# Mutations in a minibinder against a DUF2007 domain-containing protein

Target, a DUF2007 domain-containing protein from Paracoccaceae: MKELFRTTDPLRMTRAIDLLDDQGVRAFAFDQHMSVLEGSIGILPQRLMVADRDHFIATAILRDAGLDE

Starting minibinder, 92 residues: SEEAEGTKRLLNEVIKQQEKRFKKLEKIGGKSAIDPSLIKEDKKLKKEAKKLVKEIDKVGEIDEKLLKEILKVLRELKRVYKKAKALVKASQ

The site centred on a target helix bearing a hydrophobic patch (Phe56, Ile57, Ala60 and Ile61), with Arg53 and Asp54 at one end and Asp64 at the other. Binder helix 1 lay against the Arg53 end and the neighbouring target loop at Gly24 and Val25. Binder helix 3 covered the patch with Leu67, Leu71 and Leu74, and its Arg75 paired with target Asp64.

All structures and outcomes here were computed rather than measured. Each mutant was made from, and compared with, the best binder so far, called the working design.

## E2L, Q17K and K72R

Binder Glu2 rested on target Arg53, near the like charge of Asp52. Binder Gln17 grazed target Asp22, and Lys72 had no stable partner. Predicted affinity following these mutations turned out higher.

Leu2 packed against target Asp52 and Arg53, Lys17 hydrogen-bonded to the backbone of target Asp21 and Asp22, and Arg72 remained unengaged. Relief of repulsion and the new hydrogen bonds may both have helped. All three mutations were carried forward.

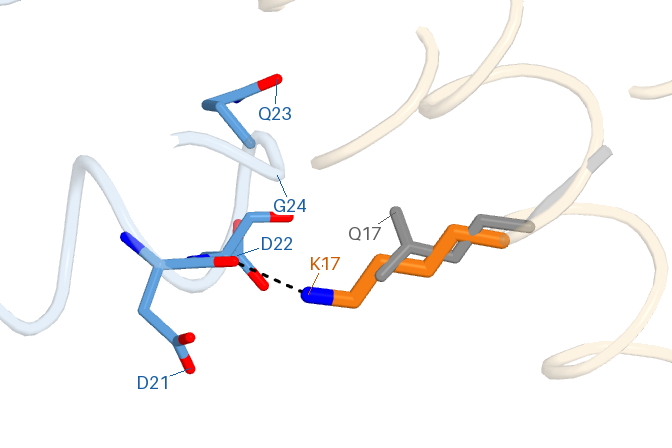
Q17K beside target Asp21 to Gly24, with the old side chain gray, the new one orange and target residues blue. Throughout, dashed lines are the polar contacts of just the one model drawn; the text goes by what most predictions agree on, which may be fewer bonds.

## K17Q, K20R and K78D

In the binder, Lys17 bonded to the target backbone, Lys20 made no lasting contact, and Lys78 skimmed target Leu19, Asp22 and Gln23. In a word, the prediction for this mutant was worse.

Gln17 lost the hydrogen bonds, Arg20 stayed free, and Asp78 brought a negative charge against target Asp22. Binder Arg9 and Arg21 lost their salt bridges, although Lys82 gained one. Both the lost bonds and the repulsion were plausible costs.

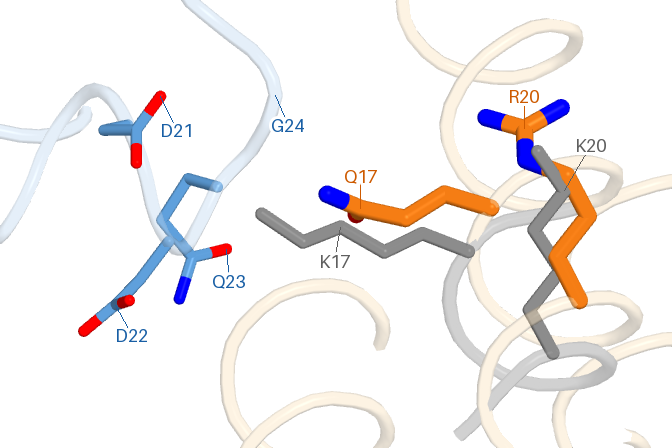
K17Q and K20R with target Asp21 to Gly24.

## K17R and L67K

Binder Lys17 held the backbone of target Asp21 and Asp22, while Leu67 covered target Phe56 and Ala60. With these mutations introduced, computed affinity fell sharply.

The binder adopted a different pose, in which Arg17 paired with target Asp64 and Lys67 retained only target Phe56. Placing a charge on the hydrophobic patch may have upset the original arrangement, though neither mutation was tested alone.

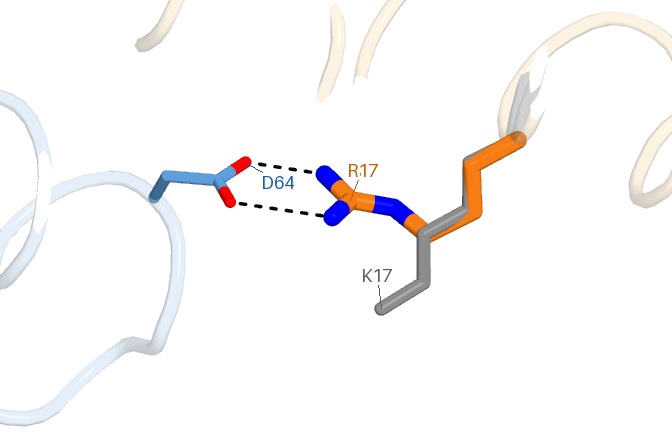
K17R with target Asp64, the old binder laid onto the new pose.

## K17N, R21Y and L74V

Binder Lys17 bonded to the target backbone, Arg21 formed a salt bridge with target Asp22, and Leu74 sat on target Ile61. Judged against the working design, the mutations conferred greatly diminished predicted binding.

Neither Asn17 nor Tyr21 engaged the target steadily, and Val74 met target Gln23 instead of Ile61. Binder Thr7 and Arg75 also lost packing. New salt bridges from binder Glu64 and Lys82 apparently could not offset these losses.

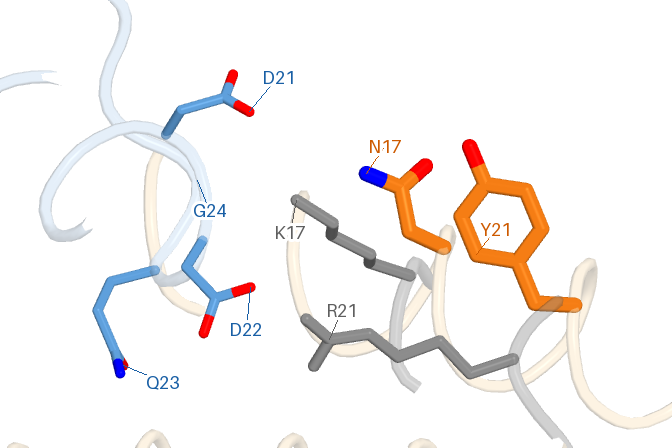
K17N and R21Y with target Asp21 to Gly24.

## T7S, V14A and K78F

Binder Thr7 and Val14 lay against target Ile57 and Gln23, respectively, and Lys78 brushed the surface around target Asp22. With these mutations, the binder was expected to bind less avidly.

Ser7 and Ala14 made only glancing contacts, while Phe78 leaned on target Asp22. Binder Arg21 gained a hydrogen bond to that residue's backbone as Lys17 lost one. Thinner packing along helix 1, or an aromatic ring against an acidic residue, could have been responsible.

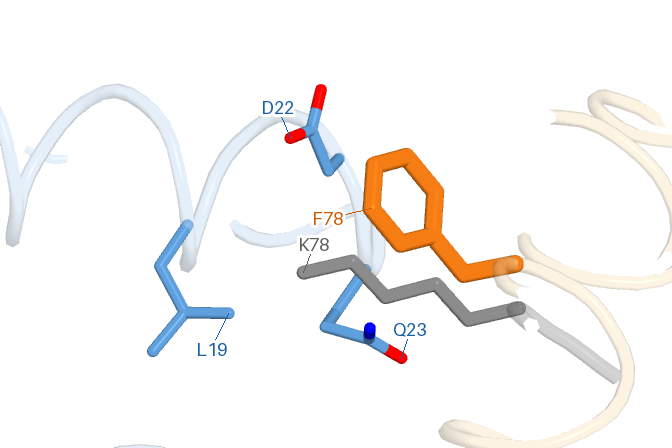
K78F with target Leu19, Asp22 and Gln23.

## T7A and L10A

Binder Thr7 and Leu10 both contacted target Ile57, and Leu10 also reached target Gly24 and Val25. This mutant's modelled binding outperformed that of the working design.

Both alanines still met Ile57. Binder Glu13 now packed against target Gly24 and Lys78 against target Asp22, while Lys17 traded its backbone bonds for a salt bridge with target Asp21. Small, helix-favoring side chains may have let helix 1 settle more closely. Both mutations were kept.

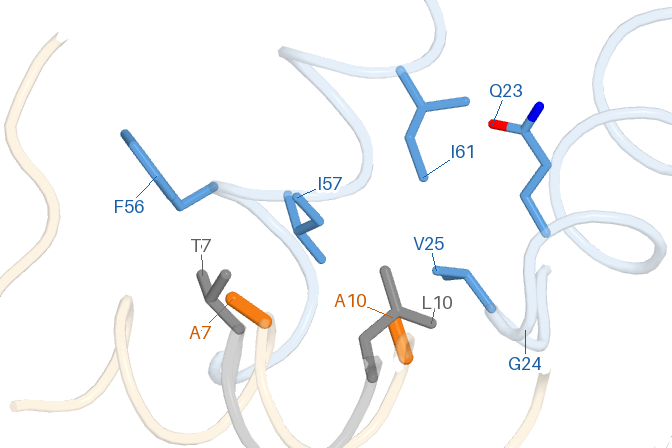
L10A and T7A with target Gln23 to Val25, Phe56, Ile57 and Ile61.

## Q18S

Gln18, in binder helix 1, had no persistent target contact. Predicted affinity following Q18S turned out essentially unchanged.

Ser18 was equally unengaged, although neighbouring Lys17 gained packing against target Asp21. The position probably contributed little to the interface, and the mutation was not kept.

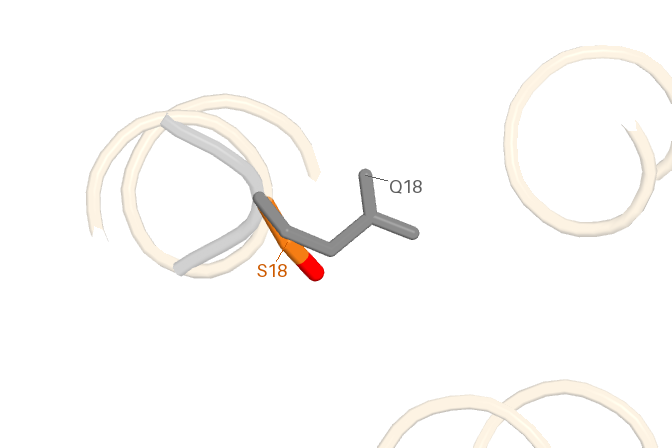
Q18S, with no target residue close enough to be drawn.

## E3R, E5K and L74I

Binder Glu3 rested on target Phe56, Glu5 had no regular partner, and Leu74 contacted target Ile61. In short, the computed result was much worse.

Arg3 kept the Phe56 contact and Lys5 remained free. Ile74 met target Gln23 in place of Ile61, and binder Arg75 lost its packing against target Asp64. Isoleucine branches next to the backbone and, like valine, may have fitted poorly here, but the two charge reversals could also have contributed.

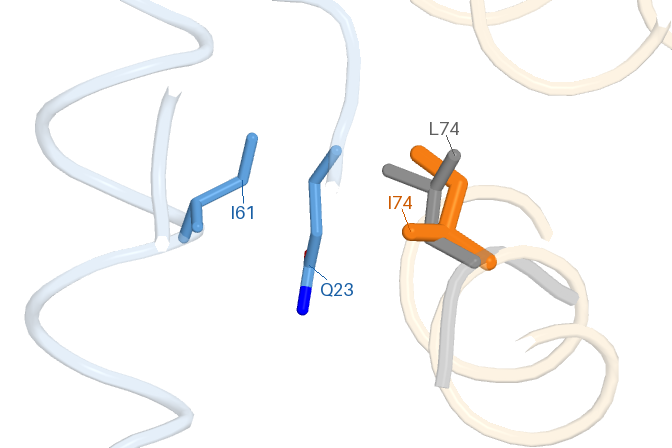
L74I with target Gln23 and Ile61.

## G6A, L67Y and K78R

Binder Gly6 lay just within reach of target Arg53, Asp54 and Ile57. Leu67 covered target Phe56 and Ala60, and Lys78 leaned on target Asp22. With these mutations introduced, predicted affinity held about steady.

Ala6 met target Ile57, Tyr67 preserved the leucine's contacts, and Arg78 formed a salt bridge with target Asp22. However, binder Leu2, Ala10 and Ile62 lost packing, so gains and losses may have cancelled. The working design was retained.

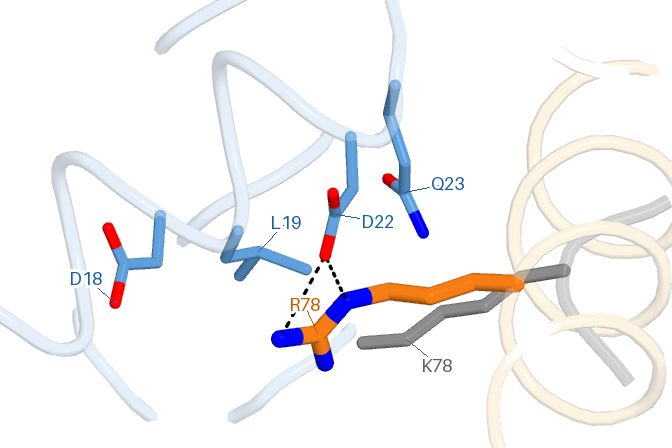
K78R with target Asp18, Leu19, Asp22 and Gln23.

## E3K, G6Q and L71S

Binder Glu3 contacted target Phe56, Gly6 grazed the target helix, and Leu71 spanned target Ala60, Ile61 and Asp64. Relative to the working design, these mutations greatly diminished predicted binding.

The binder could not be placed reliably, so its new contacts were unknown. Loss of the central leucine or crowding by Gln6 offered possible, untested explanations.

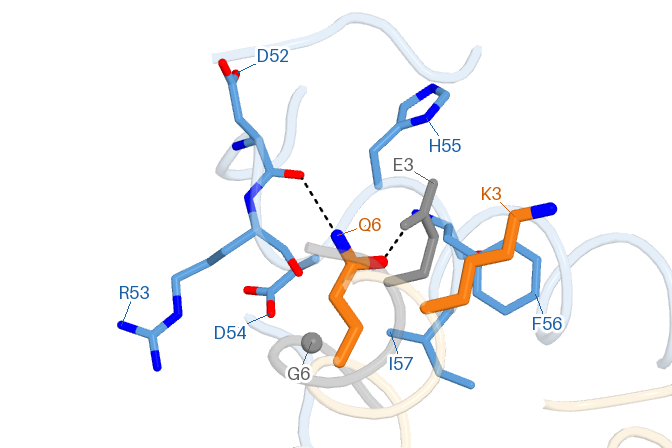
G6Q and E3K with target Asp52 to Ile57.

## L71M

Leu71, in binder helix 3, sat against target Ala60, Ile61 and Asp64. With L71M, the binder was expected to bind much as before.

Met71 reached the same residues, suggesting that a flexible hydrophobic side chain of similar size could serve. Binder Leu74 lost contact with target Ile61 at no evident cost. The working design kept Leu71.

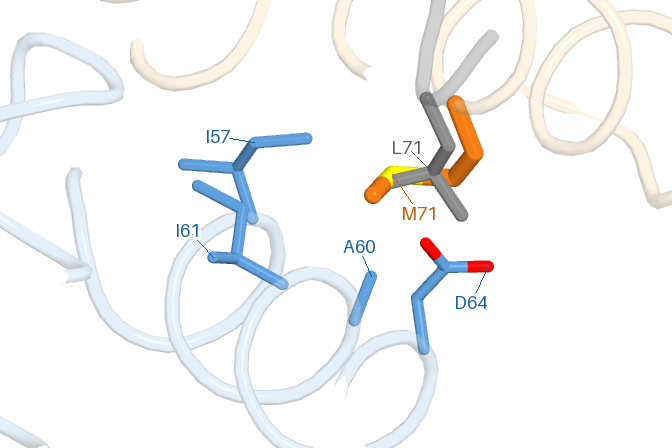
L71M with target Ile57, Ala60, Ile61 and Asp64.

## R9M and L74I

Binder Arg9 paired with target Asp54 while lying against the like-charged Arg53, and Leu74 contacted target Ile61. The mutant's modelled binding fell far short of the working design's.

Met9 stayed against Arg53 but could not form the salt bridge, and Ile74 again switched to target Gln23. The missing charge pair, the altered branching at position 74, or both probably outweighed any relief of repulsion.

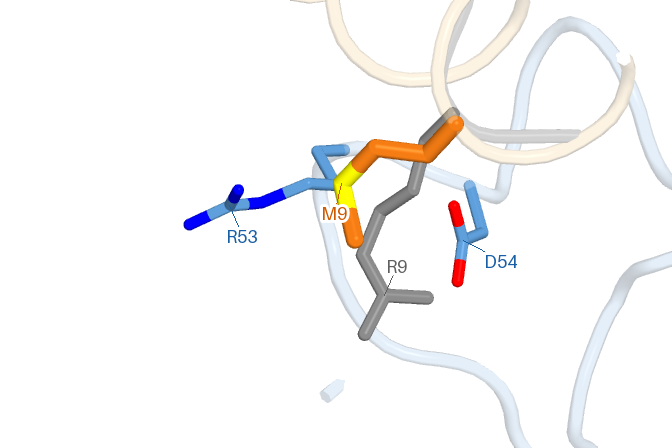
R9M with target Arg53 and Asp54.

## E13Q

Binder Glu13 lay against Gly24 in the target loop. Computed affinity following E13Q turned out about the same.

Gln13 made the same contact, which therefore seemed not to need a negative charge. The mutation was not carried forward.

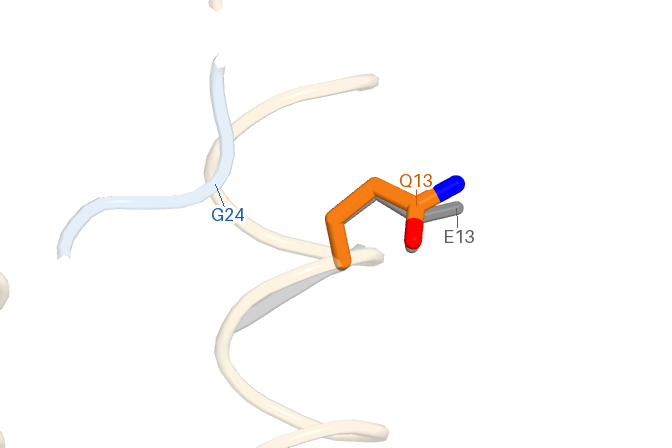
E13Q with target Gly24.

## K78S

Lys78, in binder helix 3, rested on target Asp22 without forming a salt bridge. Summed up in a word, the prediction for K78S was better.

Ser78 hydrogen-bonded to Asp22, and binder Leu74 added target Gln23 to its Ile61 contact. The short hydroxyl side chain probably satisfied the carboxylate while leaving room for closer packing. This mutant became the working design.

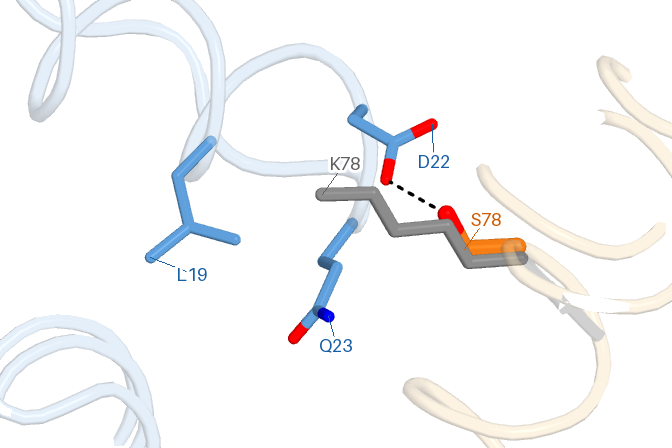
K78S with target Leu19, Asp22 and Gln23.

## R9K and R75E

Binder Arg9 and Arg75 formed salt bridges with target Asp54 and Asp64, respectively. With the two mutations introduced, predicted affinity dropped steeply.

Lys9 preserved the arginine's contacts, whereas Glu75 faced Asp64 with a like charge, and binder Leu74 lost target Ile61. Charge reversal at position 75 was the likelier cause, although it was not isolated.

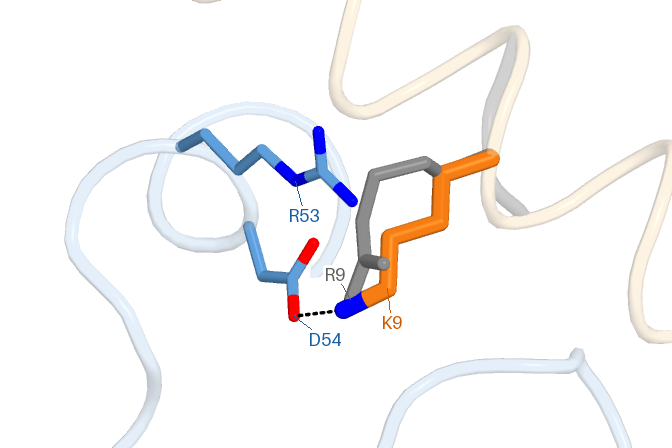
R9K with target Arg53 and Asp54.

## L2W and V14Y

Binder Leu2 packed against target Arg53, and Val14 against target Gln23. Judged against the working design, the pair conferred much weaker modelled binding.

Trp2 left Arg53 and only skimmed the nearby surface. Tyr14 contacted target Gln23 and Gly24 and hydrogen-bonded to the Asp22 backbone, but binder Glu13 and Leu74 lost target Gly24 and Ile61, respectively. The bulky rings may have disturbed the surrounding fit.

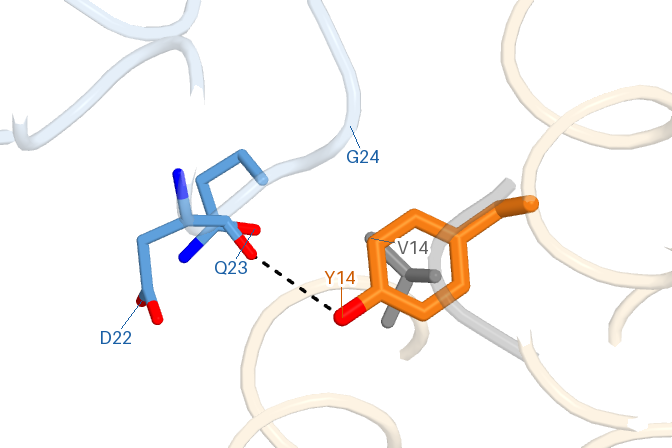
V14Y with target Asp22, Gln23 and Gly24.

## E3F, A10Y and I70V

Binder Glu3 contacted target Phe56, while Ala10 sat on target Ile57, which binder Ile70 touched lightly. With these mutations, the binder was predicted to bind far less avidly.

The pose shifted. All three new side chains met target Phe56, and Phe3 also reached target Thr59, Ala60 and Arg63, but binder Leu2 and Arg9 lost target Arg53. The added aromatic bulk may have displaced helix 1, and the mutant was not kept.

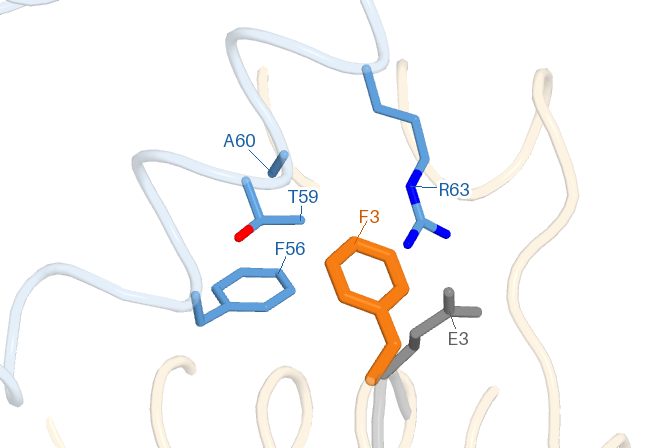
E3F with target Phe56, Thr59, Ala60 and Arg63, the old binder laid onto the new pose.

## The resulting design

The best design carried E2L, T7A, L10A, Q17K, K72R and K78S. Its predicted binding was far better than that of the starting design, and its interface was modelled with confidence.

Final sequence: SLEAEGAKRALNEVIKKQEKRFKKLEKIGGKSAIDPSLIKEDKKLKKEAKKLVKEIDKVGEIDEKLLKEILRVLRELSRVYKKAKALVKASQ

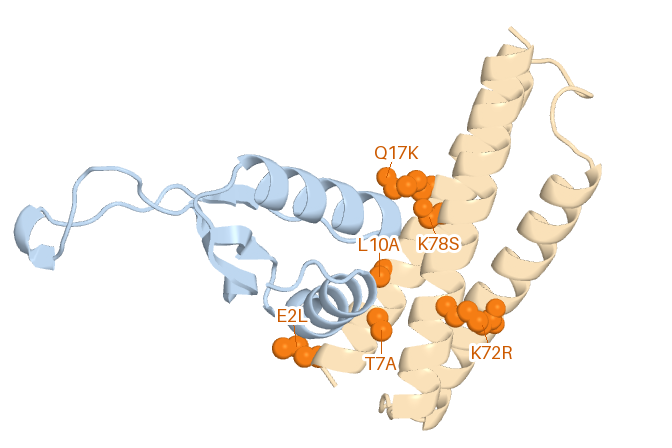
The whole final complex, with the target pale blue, the binder pale orange and side chains that differ from the start as orange spheres.

## What the predictions favored

The predictions favored hydrophobic cover for target Phe56, Ala60 and Ile61, supplied by binder positions 67, 71 and 74. Leucine served at all three, methionine was tolerated at 71, and tyrosine was tolerated at 67 in a combined mutant. On helix 1, alanines at 7 and 10 were jointly favored against target Ile57, and Leu2 avoided placing an acid beside target Asp52.

The acidic rim was matched by binder Arg9, Lys17, Arg21 and Arg75, which paired with target Asp54, Asp21, Asp22 and Asp64, respectively. A small hydrogen-bond donor suited position 78, where serine gave the only gain traced to a single mutation.

The features to avoid were less certain, because each appeared alongside other mutations. The predictions disfavored binders with acidic residues at 75 or 78, lysine at 67, serine at 71, valine or isoleucine at 74, or large aromatic rings on the contact face of helix 1, as well as those that gave up Lys17 or the positive charge at position 9.